Redesigning a minibinder for a YnfC family lipoprotein

The target is a YnfC family lipoprotein from Enterobacterales, or possibly one domain of it: MEYTLNSNGMIKDTFFLGSKVSEHIYDKESNFVRSVFLFEDKVLSKNEVTYADSHERPLDYKITNSSGSSDGFIATNSCEYSEQLVPKLCQLTVQKTDSPPSKPTEMTVSTKVEFY

The starting design is a 75-residue minibinder: QSNSFTLYFRVKGSPKEKKKALKRIKKRLKYINFFLTQALIAQMEEDGGGFSRNAIHFLEMMEDMAAKMEAEEEQ

Predicted complex (target, then binder):
């Protein structure tokens, strides 16, 4: 598995067996904006990223997934931040948009910074 | 169905060095969080059988970044 980086050190393209399988697009502040997933140079799906406030809450985002033939899903991430704007506790939820009968997949990410 | 993941960073030094380390940690957390989210999305897209290669790829990248970040903090 290979990848390229943009000028800011963020992953730009990824490759599997010499073929591009994803592209990742960022804004001027290196926030994720869009991911595109490919097979044999054909776009299969896209993830679009929306921020409520990318400056103050850079990990509070919503990702809308779309593909040509299916409904897709929505991912959300929401965090509590320290006074230094370090995300201390984040809740990630991923759910298909076509059905409420199944529970969403959830993940909690905790970060602790110790000064000594 | 809930999972948890904990990241731990230890920082020492002058106030200037601590501020610089916090900036680096925030950048790495953004990167790690995005890859973890992308891995979960990729896994749900391929629920028709087996593990997604894209999900595995993103988890490997997340692990590499966490290891590099930990090494930098240890100096």
């Amino acid at each position: 598995m290979e990848y390229t980086l943009n000028s800011n050190g963020m992953i730009k393209d990824t490759f599997f067996l010499g073929s591009k399988v994803s592209e990742h697009i960022y804004d001027k502040e290196s926030n994720f904006v869009r991911s595109v997933f490919l097979f044999e140079d054909k776009v299969l799906s896209k993830n679009e990223v929306t921020y409520a406030d990318s400056h103050e809450r850079p990990l509070d985002y919503k990702i809308t997934n779309s593909s040509g033939s299916s409904d897709g899903f929505i991912a959300t991430n929401s965090c509590e931040y320290s006074e230094q704007l370090v995300p201390k506790l984040c809740q990630l939820t991923v759910q298909k948009t076509d059905s409420p009968p199944s529970k969403p997949t959830e993940m909690t990410v905790s970060t602790k910074v110790e000064f000594y | 169905q809930s999972n948890s993941f904990t990241l731990y960073f230890r920082v020492k030094g002058s106030p200037k060095e601590k501020k610089k380390a916090l900036k680096r940690i925030k950048k790495r957390l953004k990167y790690i969080n995005f890859f973890l989210t992308q891995a979960l999305i990729a896994q749900m897209e391929e629920d028709g059988g087996g593990f997604s290669r894209n999900a595995i790829h993103f988890l490997e990248m997340m692990e590499d970044m966490a290891a590099k970040m930990e090494a930098e903090e240890e100096q």

The site spans a set of beta strands and their loops. The binder's first strand pairs with target residues T108 to Y116, its first helix lies across target side chains including F32, Y61, I63 and L92, and its second helix reaches the target's M1 and F37. All structures and binding effects here come from computation, not measurement.

The first design makes the change S2N in a binder loop, where serine only grazes the target's E106. Computed binding holds steady. Asparagine makes the same glancing contact, and the starting sequence remains the working design.

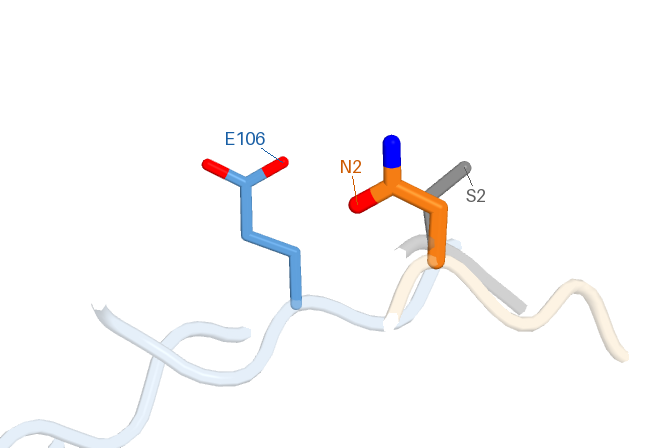
S2N beside target E106, with the old side chain gray, the new one orange and target residues blue. Only one of the repeated predictions is pictured each time, with dashes for its possible hydrogen bonds; the text counts only contacts that most of the models share.

F34Y alters a phenylalanine in the first helix that rests on the target's F32. It outperforms the start in silico and becomes the working design. Tyrosine keeps that contact, also packs against target V49, Y61 and I63, and hydrogen-bonds to target S35, while its backbone bonds to target Y61. The pocket seems to suit an aromatic ring with a polar tip.

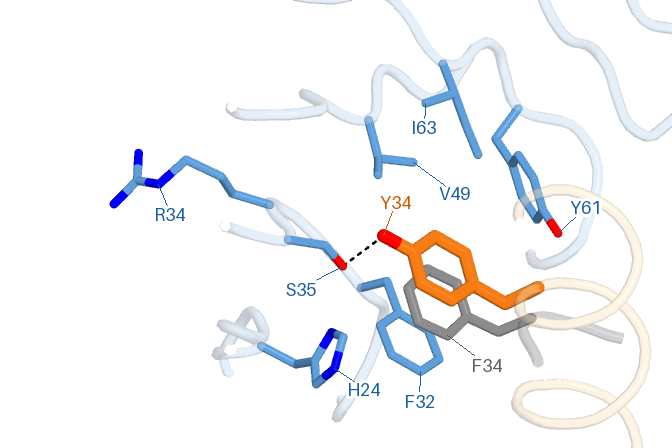
F34Y among target F32, S35, V49, Y61 and I63.

N3W/K68N replaces a strand asparagine that touches target M107 and pairs with T108, plus a second-helix lysine that skims target Y3. The predicted effect is neutral, so neither is kept. Tryptophan adds a backbone bond to target E106 and the new asparagine bonds to target Y3, without evident net benefit.

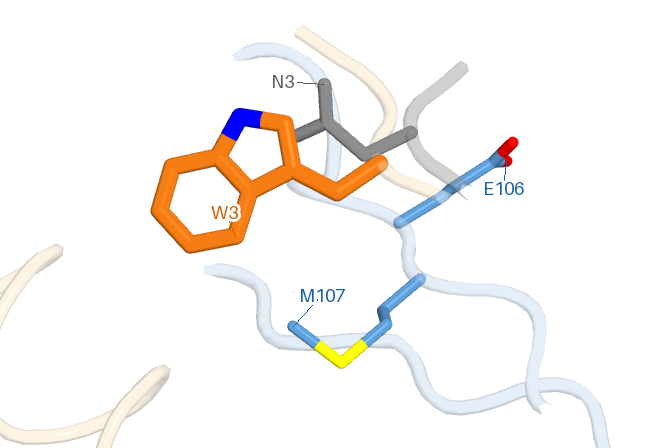
N3W beside target E106 and M107.

K30N shortens a first-helix lysine that hydrogen-bonds to the target's E29, S30 and N31 and lies against its L59. Predicted affinity is lower, and lysine stays. Asparagine bonds instead to target Y51 and the backbone of F32 and P58. These partners probably cannot make up for lysine's long, charged reach into the loop.

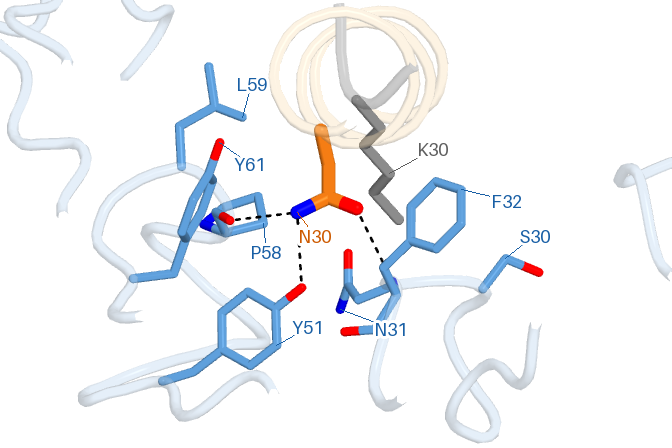
K30N with target S30, N31, F32, Y51, P58 and L59.

F5W enlarges a strand residue that sits on target V109 and pairs with T108 and S110. The design is equivalent by the score and is set aside. Tryptophan leans on target M107 instead, but the backbone pairing survives, which may matter more.

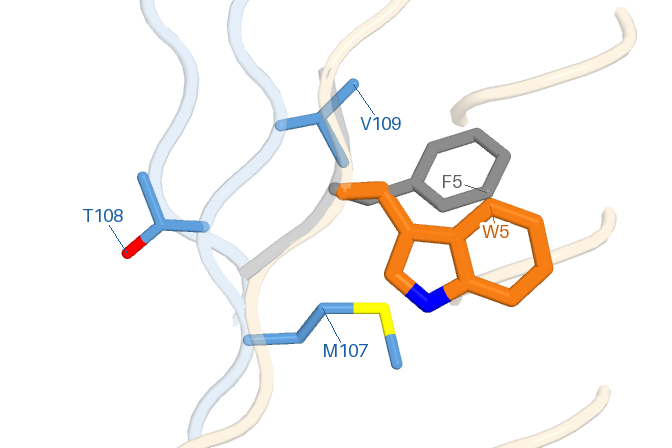
F5W alongside target M107, T108 and V109.

K12T/L40Y changes a loop lysine touching target Y116 and a first-helix leucine nestled against target L92, V94 and M107. Computed binding goes down, and both are dropped. The new residues retain those partners, and tyrosine adds target T105 and E106, but binder I41 loses target I63. The larger ring may disturb nearby packing, though neither change is tested alone.

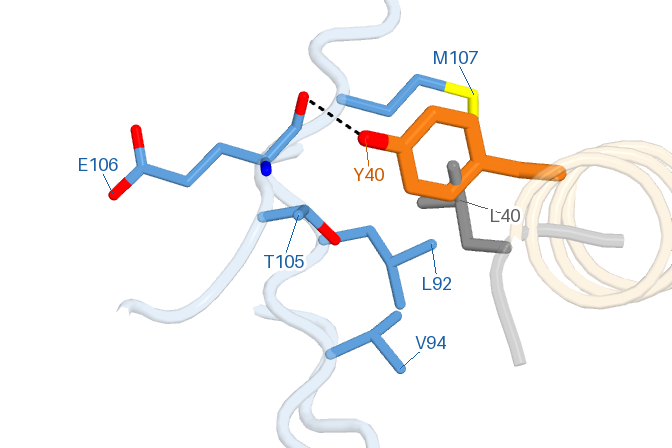
L40Y with target L92, V94, T105, E106 and M107.

In the second helix, F58M replaces a ring that meets the target's F37. Predicted affinity is essentially unchanged, and phenylalanine stays. Methionine covers the same residue, suggesting that either hydrophobic side chain will serve.

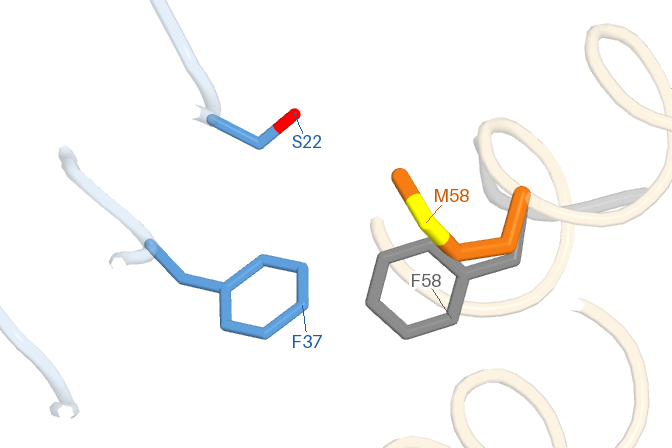
F58M near target S22 and F37.

K26Q swaps a first-helix lysine that bonds to the backbone of target Q84 and lies along L85 and V86. It underperforms in silico and is discarded. Glutamine bonds to the backbone of target L85 but gives up the packing, a plausible source of the loss.

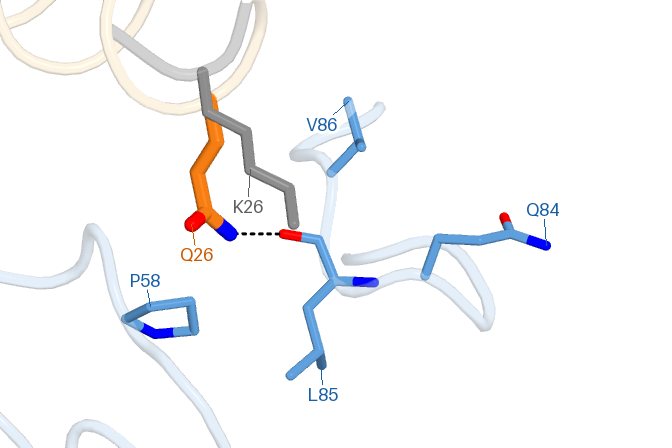
K26Q beside target Q84, L85 and V86.

Q38A trims a first-helix glutamine that touches target F37 and hydrogen-bonds to N47. Computed binding stays level, and the change is not adopted. Alanine has no lasting contact, but binder Y34 picks up a bond to target N47, perhaps compensating.

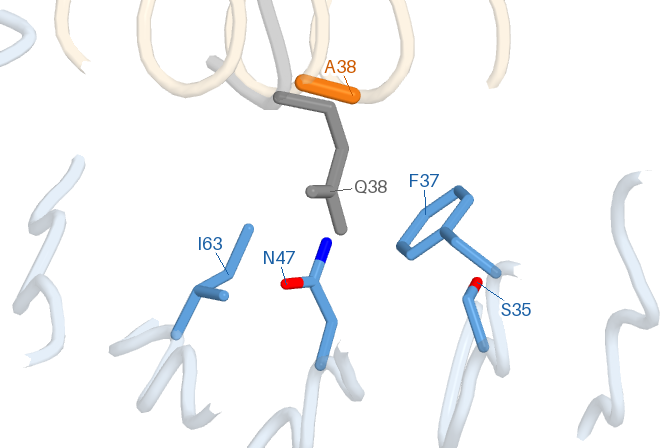
Q38A with target S35, F37, N47 and I63.

N3D/E60N changes the strand asparagine next to target M107 and T108, and a second-helix glutamate that brushes target M1. The pair ties with the working design in silico and is left behind. Aspartate loses the packing but pairs with target E106 and T108 through its backbone, which probably depends little on the side chain. Binder position 60 remains peripheral.

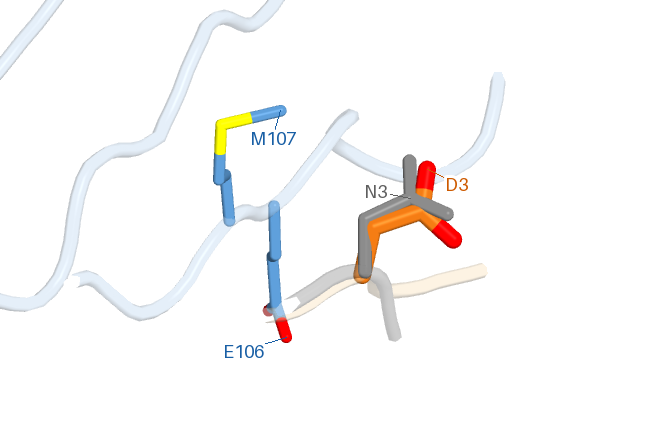
N3D beside target E106 and M107.

T6N/Y31P replaces a strand threonine resting on target S110 and a first-helix tyrosine contacting target M10, I11 and F32. The result is superior by the score, and both changes enter the working design. Asparagine hydrogen-bonds to target S110, while proline retains only F32. The new bond may help, but the contacts do not readily explain a gain with proline, which usually strains a helix, and neither change can take sole credit.

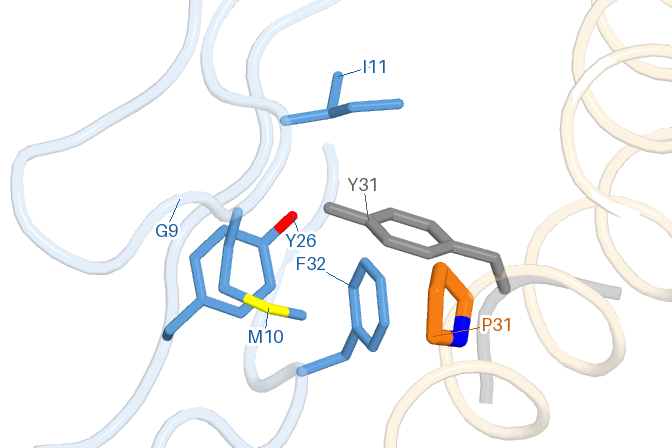
Y31P with target G9, M10, I11, Y26 and F32.

K26A cuts back the lysine lying along target L85 and V86. The predicted effect is negligible, so lysine remains. Alanine still touches target V86, which glutamine did not. That packing may matter more than charge, although the two changes were made in different working designs.

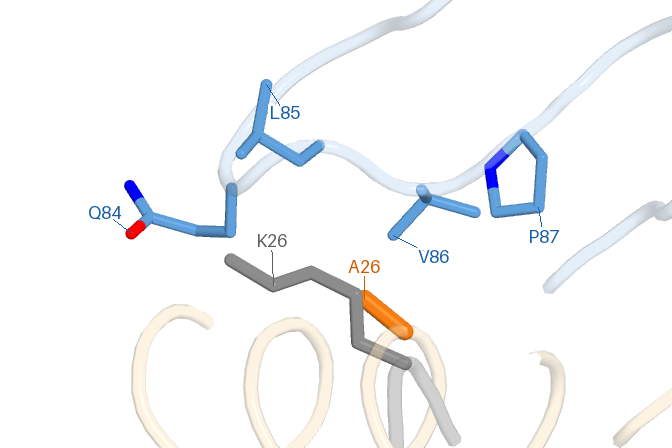
K26A beside target Q84, L85, V86 and P87.

P31Q replaces the new proline, whose only partner is target F32. Computed binding goes up, and glutamine is carried forward. It keeps that contact, packs against target M10 and bonds to the backbone of I11, while binder K27 engages target N8 through M10. Glutamine likely suits the helix better than proline while reaching the loop without tyrosine's bulk.

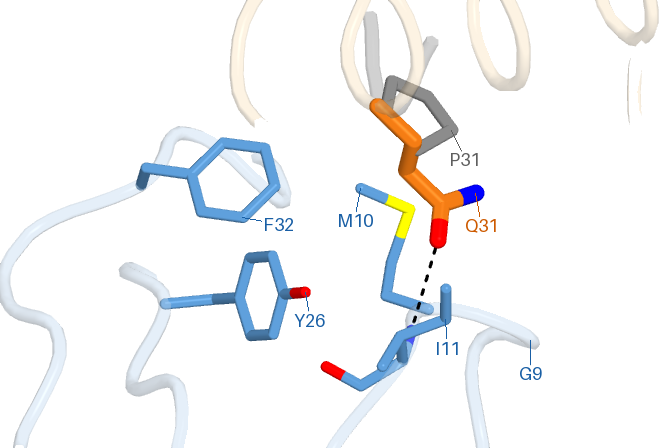
P31Q with target G9, M10, I11, Y26 and F32.

S4E/N33F alters a strand serine that hardly meets target T108 and a first-helix asparagine tucked against target L59, C90 and V109. The predicted effect is negative, and neither is retained. Glutamate stays marginal, while phenylalanine adds target N77 and Y61. Binder K26, K27 and K30 each lose a loop contact, so the ring may shift the helix, though its effect is not isolated.

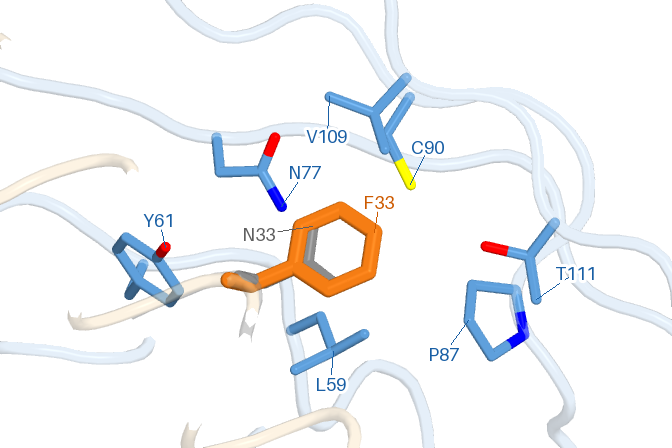
N33F among target L59, Y61, N77, C90 and V109.

T37S removes a methyl group from a first-helix threonine packed against target I63 and L92. Predicted affinity is far lower, so threonine stays. Serine hydrogen-bonds to target Y61 but loses both hydrophobic contacts, and binder N33 and Y34 lose packing too. The methyl probably helps seat this stretch of helix.

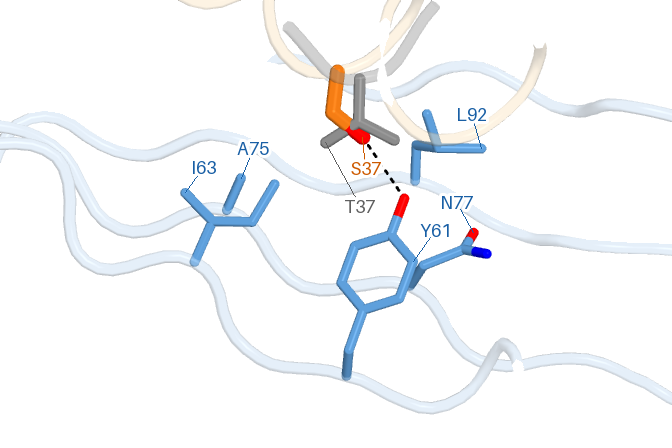
T37S with target Y61, I63, N77 and L92.

M61H replaces a second-helix methionine lying against target M1, Y3 and T14. The design is far inferior by the score and is rejected. Histidine touches the same residues, so the local contacts do not explain the drop, although binder N33 loses target C90 and V109. A rigid, polar ring may fit less well than flexible, nonpolar methionine.

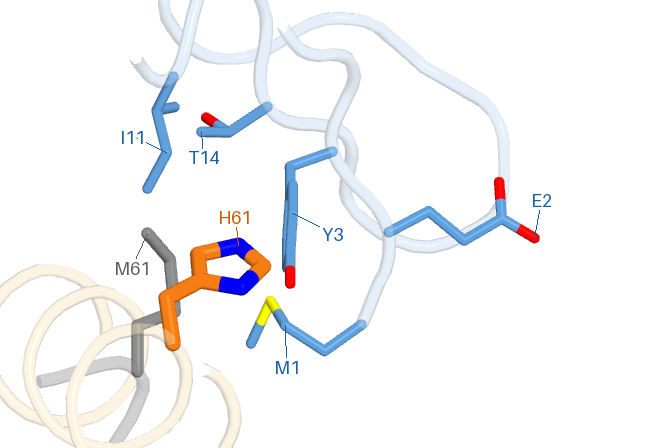
M61H with target M1, Y3, I11 and T14.

The best design overall carries T6N/Y31Q/F34Y, and its predicted affinity is far higher than that of the start: QSNSFNLYFRVKGSPKEKKKALKRIKKRLKQINYFLTQALIAQMEEDGGGFSRNAIHFLEMMEDMAAKMEAEEEQ

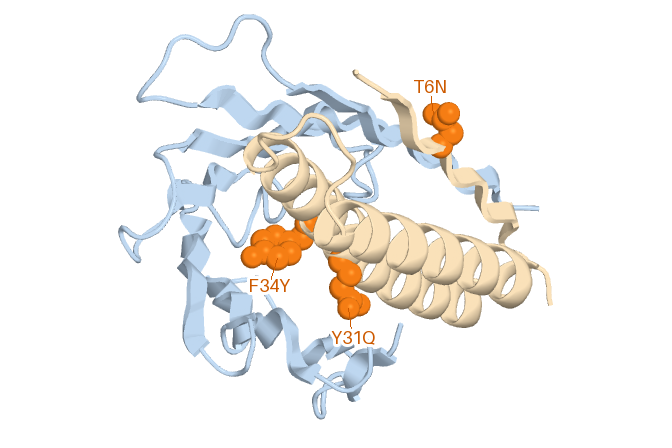
The final complex, with the target pale blue, the binder pale orange and the side chains changed by T6N/Y31Q/F34Y as orange spheres.

The predictions favor a binder that pairs a strand with target E106 to Y116 and lays a closely fitted helix across the neighboring strands. On that helix they favor tyrosine at 34 for packing and hydrogen bonding, threonine at 37 for its methyl group, a long lysine at 30 and glutamine at 31 for the target's loops. Binder position 26 seems to need contact with target V86, and position 61 prefers methionine to histidine. Asparagine at 6 belongs to the best design, though its own contribution is untested, while binder positions 2, 3, 5, 38 and 58 tolerate the changes tried.

The same predictions argue against shortening binder residues 30 or 37, against glutamine at 26, against a polar ring at 61 and, more tentatively, against large rings at 33 and 40. On this target, a new hydrogen bond tends to be a poor trade for existing hydrophobic packing.